An antibody Fv against ribosomal protein uS8

The starting design is an antibody Fv modelled on the small ribosomal subunit protein uS8 of Burkholderia cenocepacia, with its heavy chain lying mainly across the target's strands and its light chain against neighbouring loops. Every structure and outcome in this ranked series of variants is computed, not measured.

Target sequence: MSMSDPIADMLTRIRNAQMVEKVSVAMPSSKVKVAIAQVLKDEGYIDDFAVKAEGAKSELNIALKYYAGRPVIERLERVSKPGLRVYRGRNDIPQVMNGLGVAIVSTPKGVMTDRKARATGVGGEVICYVA

Starting Fv: VH: EVQLVQSGAEVKKPGSSVKVSCKASGGTFYGYDVSWVRQAPGQGLEWMGGILPIFGITNYAQKFQGRVTITADESTSTAYMELSSLRSEDTAVYYCARENIDGPRYFESWGQGTLVTVSS VL: NFMLTQPHSVSESPGKTVTISCTRSSGDIGRYSVYWYQQRPGSAPTTVIYVNSNRPSGVPDRFSGSIDSSSNSASLTISGLKTEDEADYYCQSYDSSKSRVVFGGGTKLTVL

Computed backbone of the complex, before any changes:
Amino acid sequence: MSMSDPIADMLTRIRNAQMVEKVSVAMPSSKVKVAIAQVLKDEGYIDDFAVKAEGAKSELNIALKYYAGRPVIERLERVSKPGLRVYRGRNDIPQVMNGLGVAIVSTPKGVMTDRKARATGVGGEVICYVA
Amino acid sequence: EVQLVQSGAEVKKPGSSVKVSCKASGGTFYGYDVSWVRQAPGQGLEWMGGILPIFGITNYAQKFQGRVTITADESTSTAYMELSSLRSEDTAVYYCARENIDGPRYFESWGQGTLVTVSS
Amino acid sequence: NFMLTQPHSVSESPGKTVTISCTRSSGDIGRYSVYWYQQRPGSAPTTVIYVNSNRPSGVPDRFSGSIDSSSNSASLTISGLKTEDEADYYCQSYDSSKSRVVFGGGTKLTVL
């Protein structure tokens, strides 16, 4: 596992787990991953998440969500990367699929959706697109 | 290889409750989906409900909604199924089953079964 | 809500092939995974097929599973029948959220 982009690793683990219809997926925890999981839960893309201490390490578990036999998360794309960061001002955050999906944005006021970032009046780093 | 060991057989009166335990040995329930399935004498398998112990998320078959409670205790690697307001038709063997969630999804381990007899 | 319908019983001779059907009453069976369980008398069930056609480790390759969308059914096929295959067989699937489980009525396989 490359440590160069832990968020890309998170998204890949989610996609891979959904491809084989897993109930849940586990990964090393971090504050950013937990914040992303919270947004995914709030937006109805996952059923839940939990963090479990494993000695000196923490593990993030995500309960995956399915509807009509298919994963609820249909599209999950990394946007900003360590070698090519993507920032948008409050007026430049794109809508995903005409508002049918979300962009997850890291802002000075926390990790949130594109809609919440616009309503709050902040911009930030565009982490990923979800649909 | 995880083994699921269930509590012993019980004889109950109508209107009472029963609580069957299911302990995982050689592993954990944390990170596993646990289901309860019963089988009345000479009948087929009937799913009662399940729990994802990490999250505490439960799902119950509609037939048992309001009578069944499924819980898990992470510290002892034990899941429980409690069925209330027992009737004679609740006489059955009750199985727990653990679903593999780190690999392909399926019930990879089943408990030995617990016979619950409801008679006056 | 949906039901899974199986024949009550099937029988066949050692060395032959048997197919056990499982028909889903509503929803496209191809959108929901199908599982097959073997239960010998006095024993707990064991999984022989998961996610339509896959075998758990230790299950012989003479057990196979398939889906037929046109008849909205799944099939468990057992080739090279052995007397030890005599058991009850259950299909199982999930509802649309994959959170609730439904079993078929079961099929008694007799090996004569």

Binder residues are prefixed H: (heavy) or L: (light), target residues have no prefix, and numbering is sequential along each chain. H:Phe55 lies over Asp48 to Ala50 and Asn61 to Ala63, with H:Ile54 also against Asn61. H:Leu52 and H:Arg105 touch Val23, while Lys52 meets H:Tyr30 and forms a salt bridge with the framework residue H:Glu74. The light chain engages Glu21 and the loop from Tyr66 to Arg70.

The first trial, H:Tyr30Ala/H:Gly103Gln, is predicted to be severely damaging. In the start, the CDR-H1 tyrosine rests against Lys52 and the CDR-H3 glycine grazes Lys22; the variant cannot be placed reliably. Losing the ring or crowding the glycine's site could be responsible, and this pair does not separate the two. The start remains the running best.

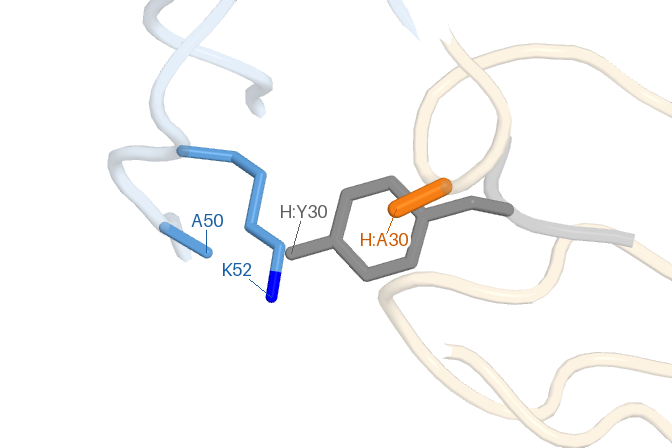
H:Tyr30Ala beside Ala50 and Lys52, with the old side chain gray, the new one orange and target residues blue. Only one of the repeated predictions is pictured each time, with dashes for its possible hydrogen bonds; a bond that most other predictions lack is treated as absent in the text.

With L:Lys98Leu, predicted affinity increases. This CDR-L3 lysine forms a salt bridge with Glu21 and lies against Tyr66 and Gly69. Leucine gives up the charge pair but touches the same residues, which suggests that nonpolar packing is worth more here than the salt bridge. The mutation is carried forward.

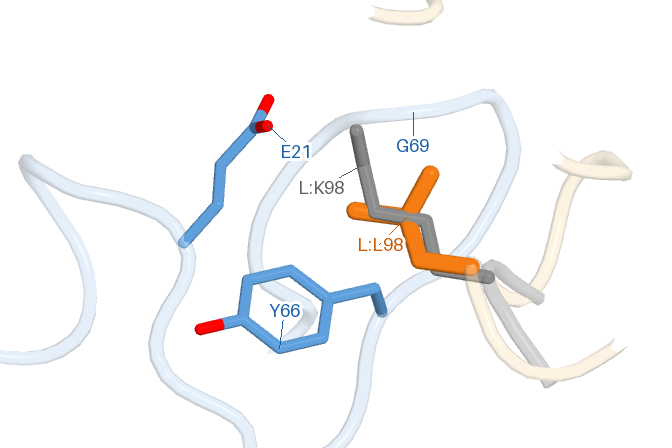
L:Lys98Leu with Glu21, Tyr66 and Gly69.

Next, H:Ile57Val/L:Ser97Thr is far inferior to the running best by the score. The CDR-H2 isoleucine only brushes Asp48 and Ala63, as the CDR-L3 serine does Tyr66, yet the variant has no dependable binding geometry. Such marginal contacts do not explain so large a loss, and neither mutation is kept.

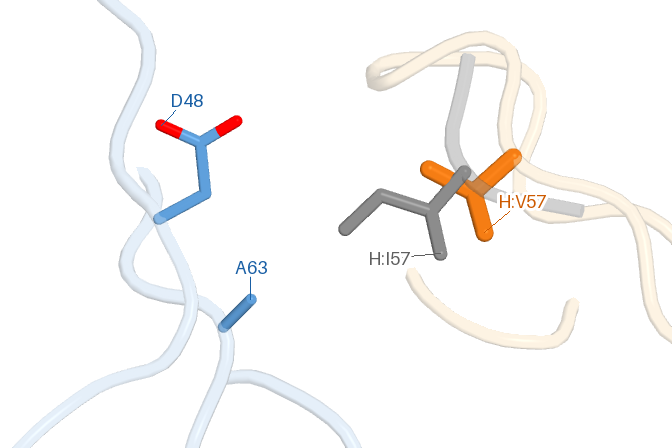
H:Ile57Val near Asp48 and Ala63.

L:Ser96Thr decreases predicted affinity and is dropped. The CDR-L3 backbone keeps its hydrogen bonds to the backbone of Ala68 and Gly69, the threonine adds packing against Ala68, and L:Arg31 gains a hydrogen bond to that alanine's backbone. Across the interface, however, H:Ile101 loses contact with Val23. The extra methyl may shift the Fv enough to outweigh the local gains.

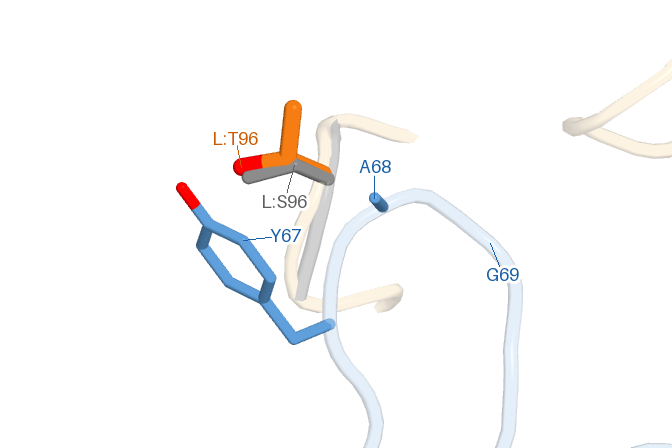
L:Ser96Thr alongside Tyr67, Ala68 and Gly69.

In CDR-H3, H:Ile101Leu is inferior by the score. Isoleucine touches both Val23 and Ser24 in the running best, whereas leucine retains only Val23, and a gained contact between L:Arg31 and Arg70 does not compensate. The side chains are isomers, so branching close to the backbone probably fits this spot better. Isoleucine stays.

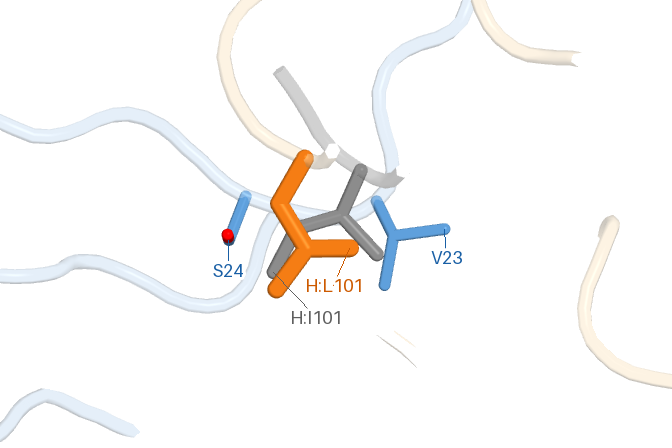
H:Ile101Leu with Val23 and Ser24.

The pair L:Ser96Ile/L:Ser97Trp sharply decreases predicted affinity and is set aside. Beforehand, L:Ser96 bonds backbone to backbone with Ala68 and Gly69, and L:Ser97 just reaches Tyr66; afterwards, no convincing complex emerges. The added bulk may keep CDR-L3 from approaching the target loop, though neither mutation can be blamed individually.

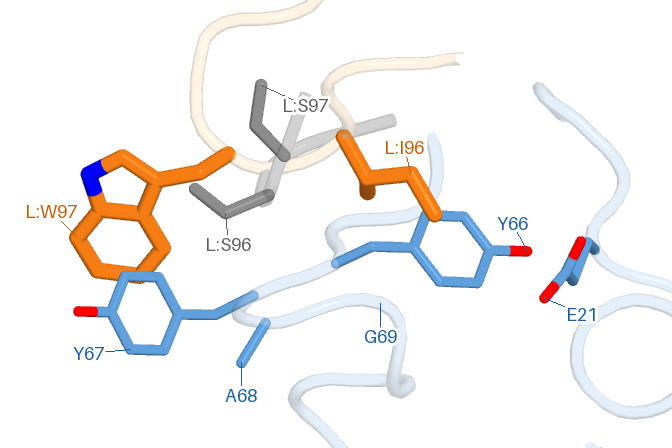
L:Ser96Ile/L:Ser97Trp laid onto the earlier design's pose, with Glu21 and Tyr66 to Gly69.

H:Phe55Arg is predicted to be highly damaging. In the running best, this CDR-H2 ring covers Ser24 and the strand segments Asp48 to Ala50 and Asn61 to Ala63. With arginine, the Fv's placement is uncertain. A flexible, charged side chain is presumably a poor substitute for a flat nonpolar ring, even with Asp48 nearby, and phenylalanine is retained.

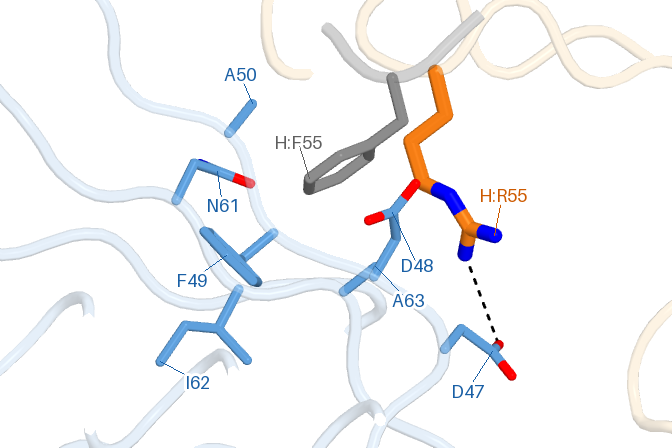
H:Phe55Arg with Asp47 to Ala50 and Asn61 to Ala63.

In CDR-L1, L:Arg31Tyr/L:Tyr32Asn is markedly inferior by the score and is not kept. The arginine sits near the like charge of Arg70, and the original tyrosine leans on Ala68 and Gly69. The variant yields no trustworthy pose. Lost aromatic packing may outweigh any relief of repulsion, but the two effects are not isolated.

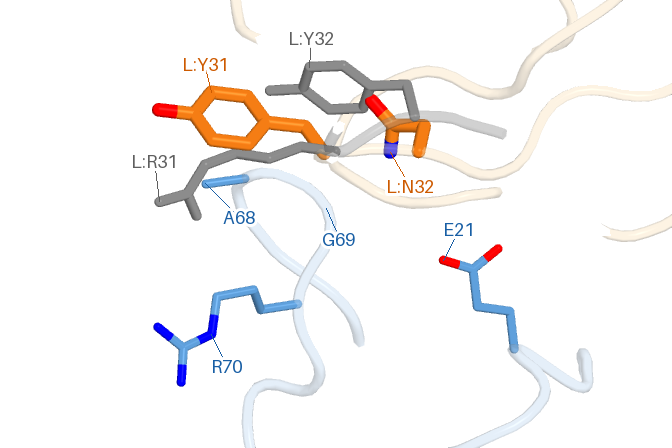
L:Arg31Tyr/L:Tyr32Asn with Glu21, Ala68, Gly69 and Arg70.

With H:Gly103Ser, predicted affinity decreases steeply, so glycine stays. Its glancing contact with Lys22 hardly explains why the serine variant has no settled placement. CDR-H3 may need a backbone conformation or a tight clearance that only glycine allows, which would also fit the earlier pair containing glutamine here.

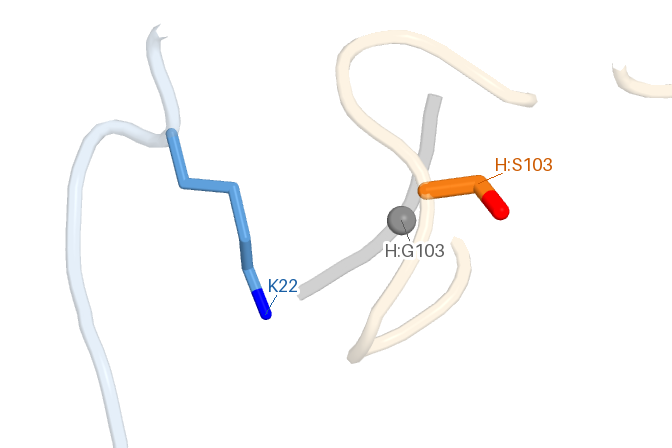
H:Gly103Ser beside Lys22.

The H:Phe55Tyr trial comes out far inferior by the score and is discarded. Tyrosine adds only a hydroxyl to the ring that covers Ser24 and the strands around Phe49 and Ile62, yet the complex can no longer be modelled with confidence. The site may offer that hydroxyl neither room nor a hydrogen-bonding partner.

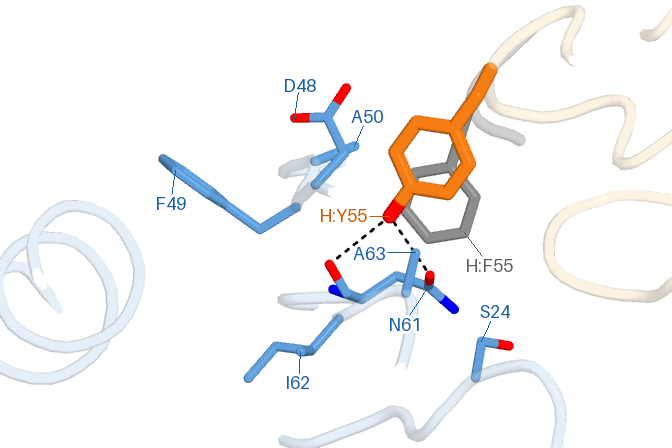
H:Phe55Tyr with Ser24, Asp48 to Ala50 and Asn61 to Ala63.

H:Asp33Gly/L:Ser33Gln is predicted to be strongly advantageous. Neither aspartate nor glycine at the CDR-H1 position makes a persistent target contact, and in CDR-L1 glutamine hydrogen-bonds to Glu21 as serine does. The gains appear elsewhere: H:Ile101 forms a backbone-to-backbone hydrogen bond with Ser24, and L:Ser96 adds a hydrogen bond to the backbone of Ala68. The loops seem to seat better, although the credit cannot be assigned to either mutation. Both join L:Lys98Leu in the running best.

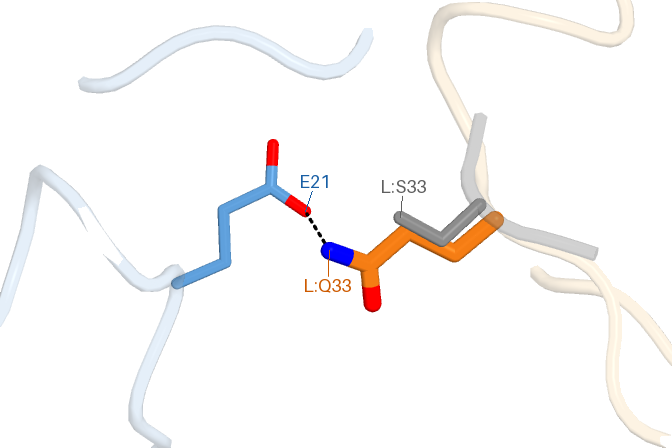
L:Ser33Gln beside Glu21.

On that background, H:Asp102Trp increases predicted affinity and is carried forward. The CDR-H3 aspartate forms a salt bridge with Lys22. Tryptophan instead has a backbone hydrogen bond to that residue, spreads over Ser24, Val25, Ala26 and Asn61, and hydrogen-bonds to Asn61, as H:Tyr30 now does too. An indole offers a broad face and a hydrogen-bond donor, which plausibly suits this partly polar strand surface.

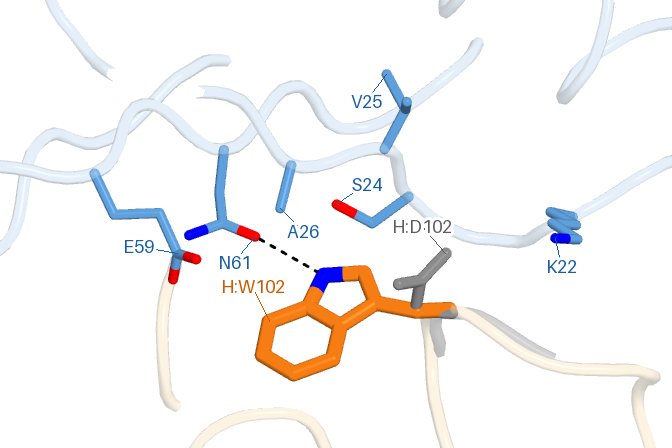
H:Asp102Trp with Lys22, Ser24 to Ala26, Glu59 and Asn61.

H:Phe55Asp brings a large decrease in predicted affinity and is rejected. The ring's broad contact with the strands gives way to a complex with no reliable arrangement. Aspartate is probably too small and polar to cover the patch, and it could be repelled by Asp48.

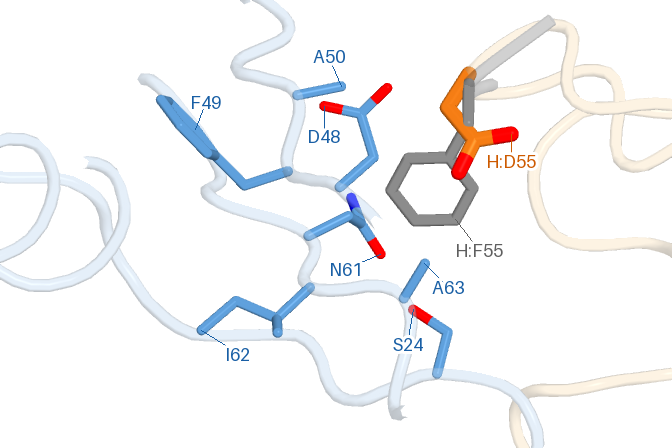
H:Phe55Asp laid onto the earlier design's pose, with Ser24, Asp48 to Ala50 and Asn61 to Ala63.

Tried on the current running best, H:Phe55Tyr is again predicted to be severely damaging. Phenylalanine covers the same strand residues as before, and tyrosine again leaves the docking unresolved. The contacts gained elsewhere apparently cannot make up for the hydroxyl, so phenylalanine stays.

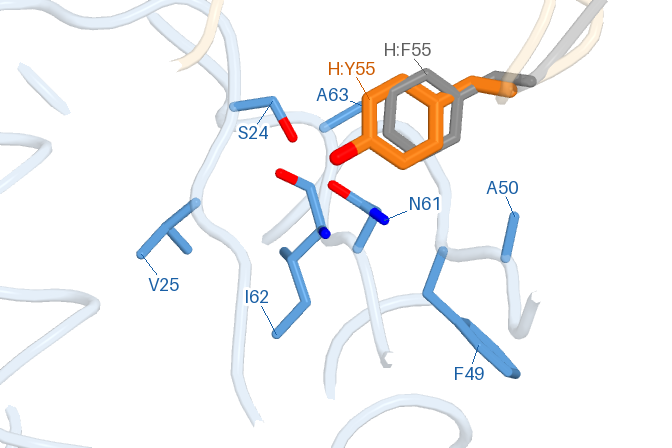
H:Phe55Tyr laid onto the earlier design's pose, with Ser24, Val25, Phe49, Ala50 and Asn61 to Ala63.

The best design overall carries H:Asp33Gly/H:Asp102Trp/L:Ser33Gln/L:Lys98Leu. It is far superior to the start by the score, and its interface is confidently predicted.

Final Fv: VH: EVQLVQSGAEVKKPGSSVKVSCKASGGTFYGYGVSWVRQAPGQGLEWMGGILPIFGITNYAQKFQGRVTITADESTSTAYMELSSLRSEDTAVYYCARENIWGPRYFESWGQGTLVTVSS VL: NFMLTQPHSVSESPGKTVTISCTRSSGDIGRYQVYWYQQRPGSAPTTVIYVNSNRPSGVPDRFSGSIDSSSNSASLTISGLKTEDEADYYCQSYDSSLSRVVFGGGTKLTVL

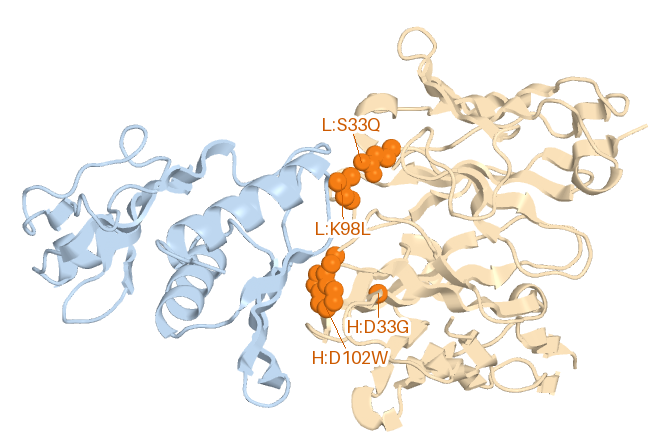
The whole final complex, with the target pale blue, the binder pale orange and side chains that differ from the start as orange spheres.

Against uS8, the predictions favor aromatic cover for the strands: phenylalanine at H:55, where tyrosine, arginine and aspartate all fare badly, and tryptophan at H:102, reaching Ser24 to Ala26 and Asn61. Flanking the tryptophan, they prefer isoleucine to leucine at H:101 and want glycine at H:103. On the target's loops, they favor a small serine at L:96, bonded to the backbone of Ala68 and Gly69, and leucine at L:98 against Tyr66. At both L:98 and H:102, a side chain that packs is preferred to one that forms a salt bridge.

Glycine at H:33 and glutamine at L:33 are supported only as a pair, and the case for keeping H:Tyr30, H:Ile57, L:Tyr32 and L:Ser97 likewise rests on paired mutations. The clearest things to avoid, by these predictions, are a polar group at H:55, a side chain at H:103 and added bulk around L:96.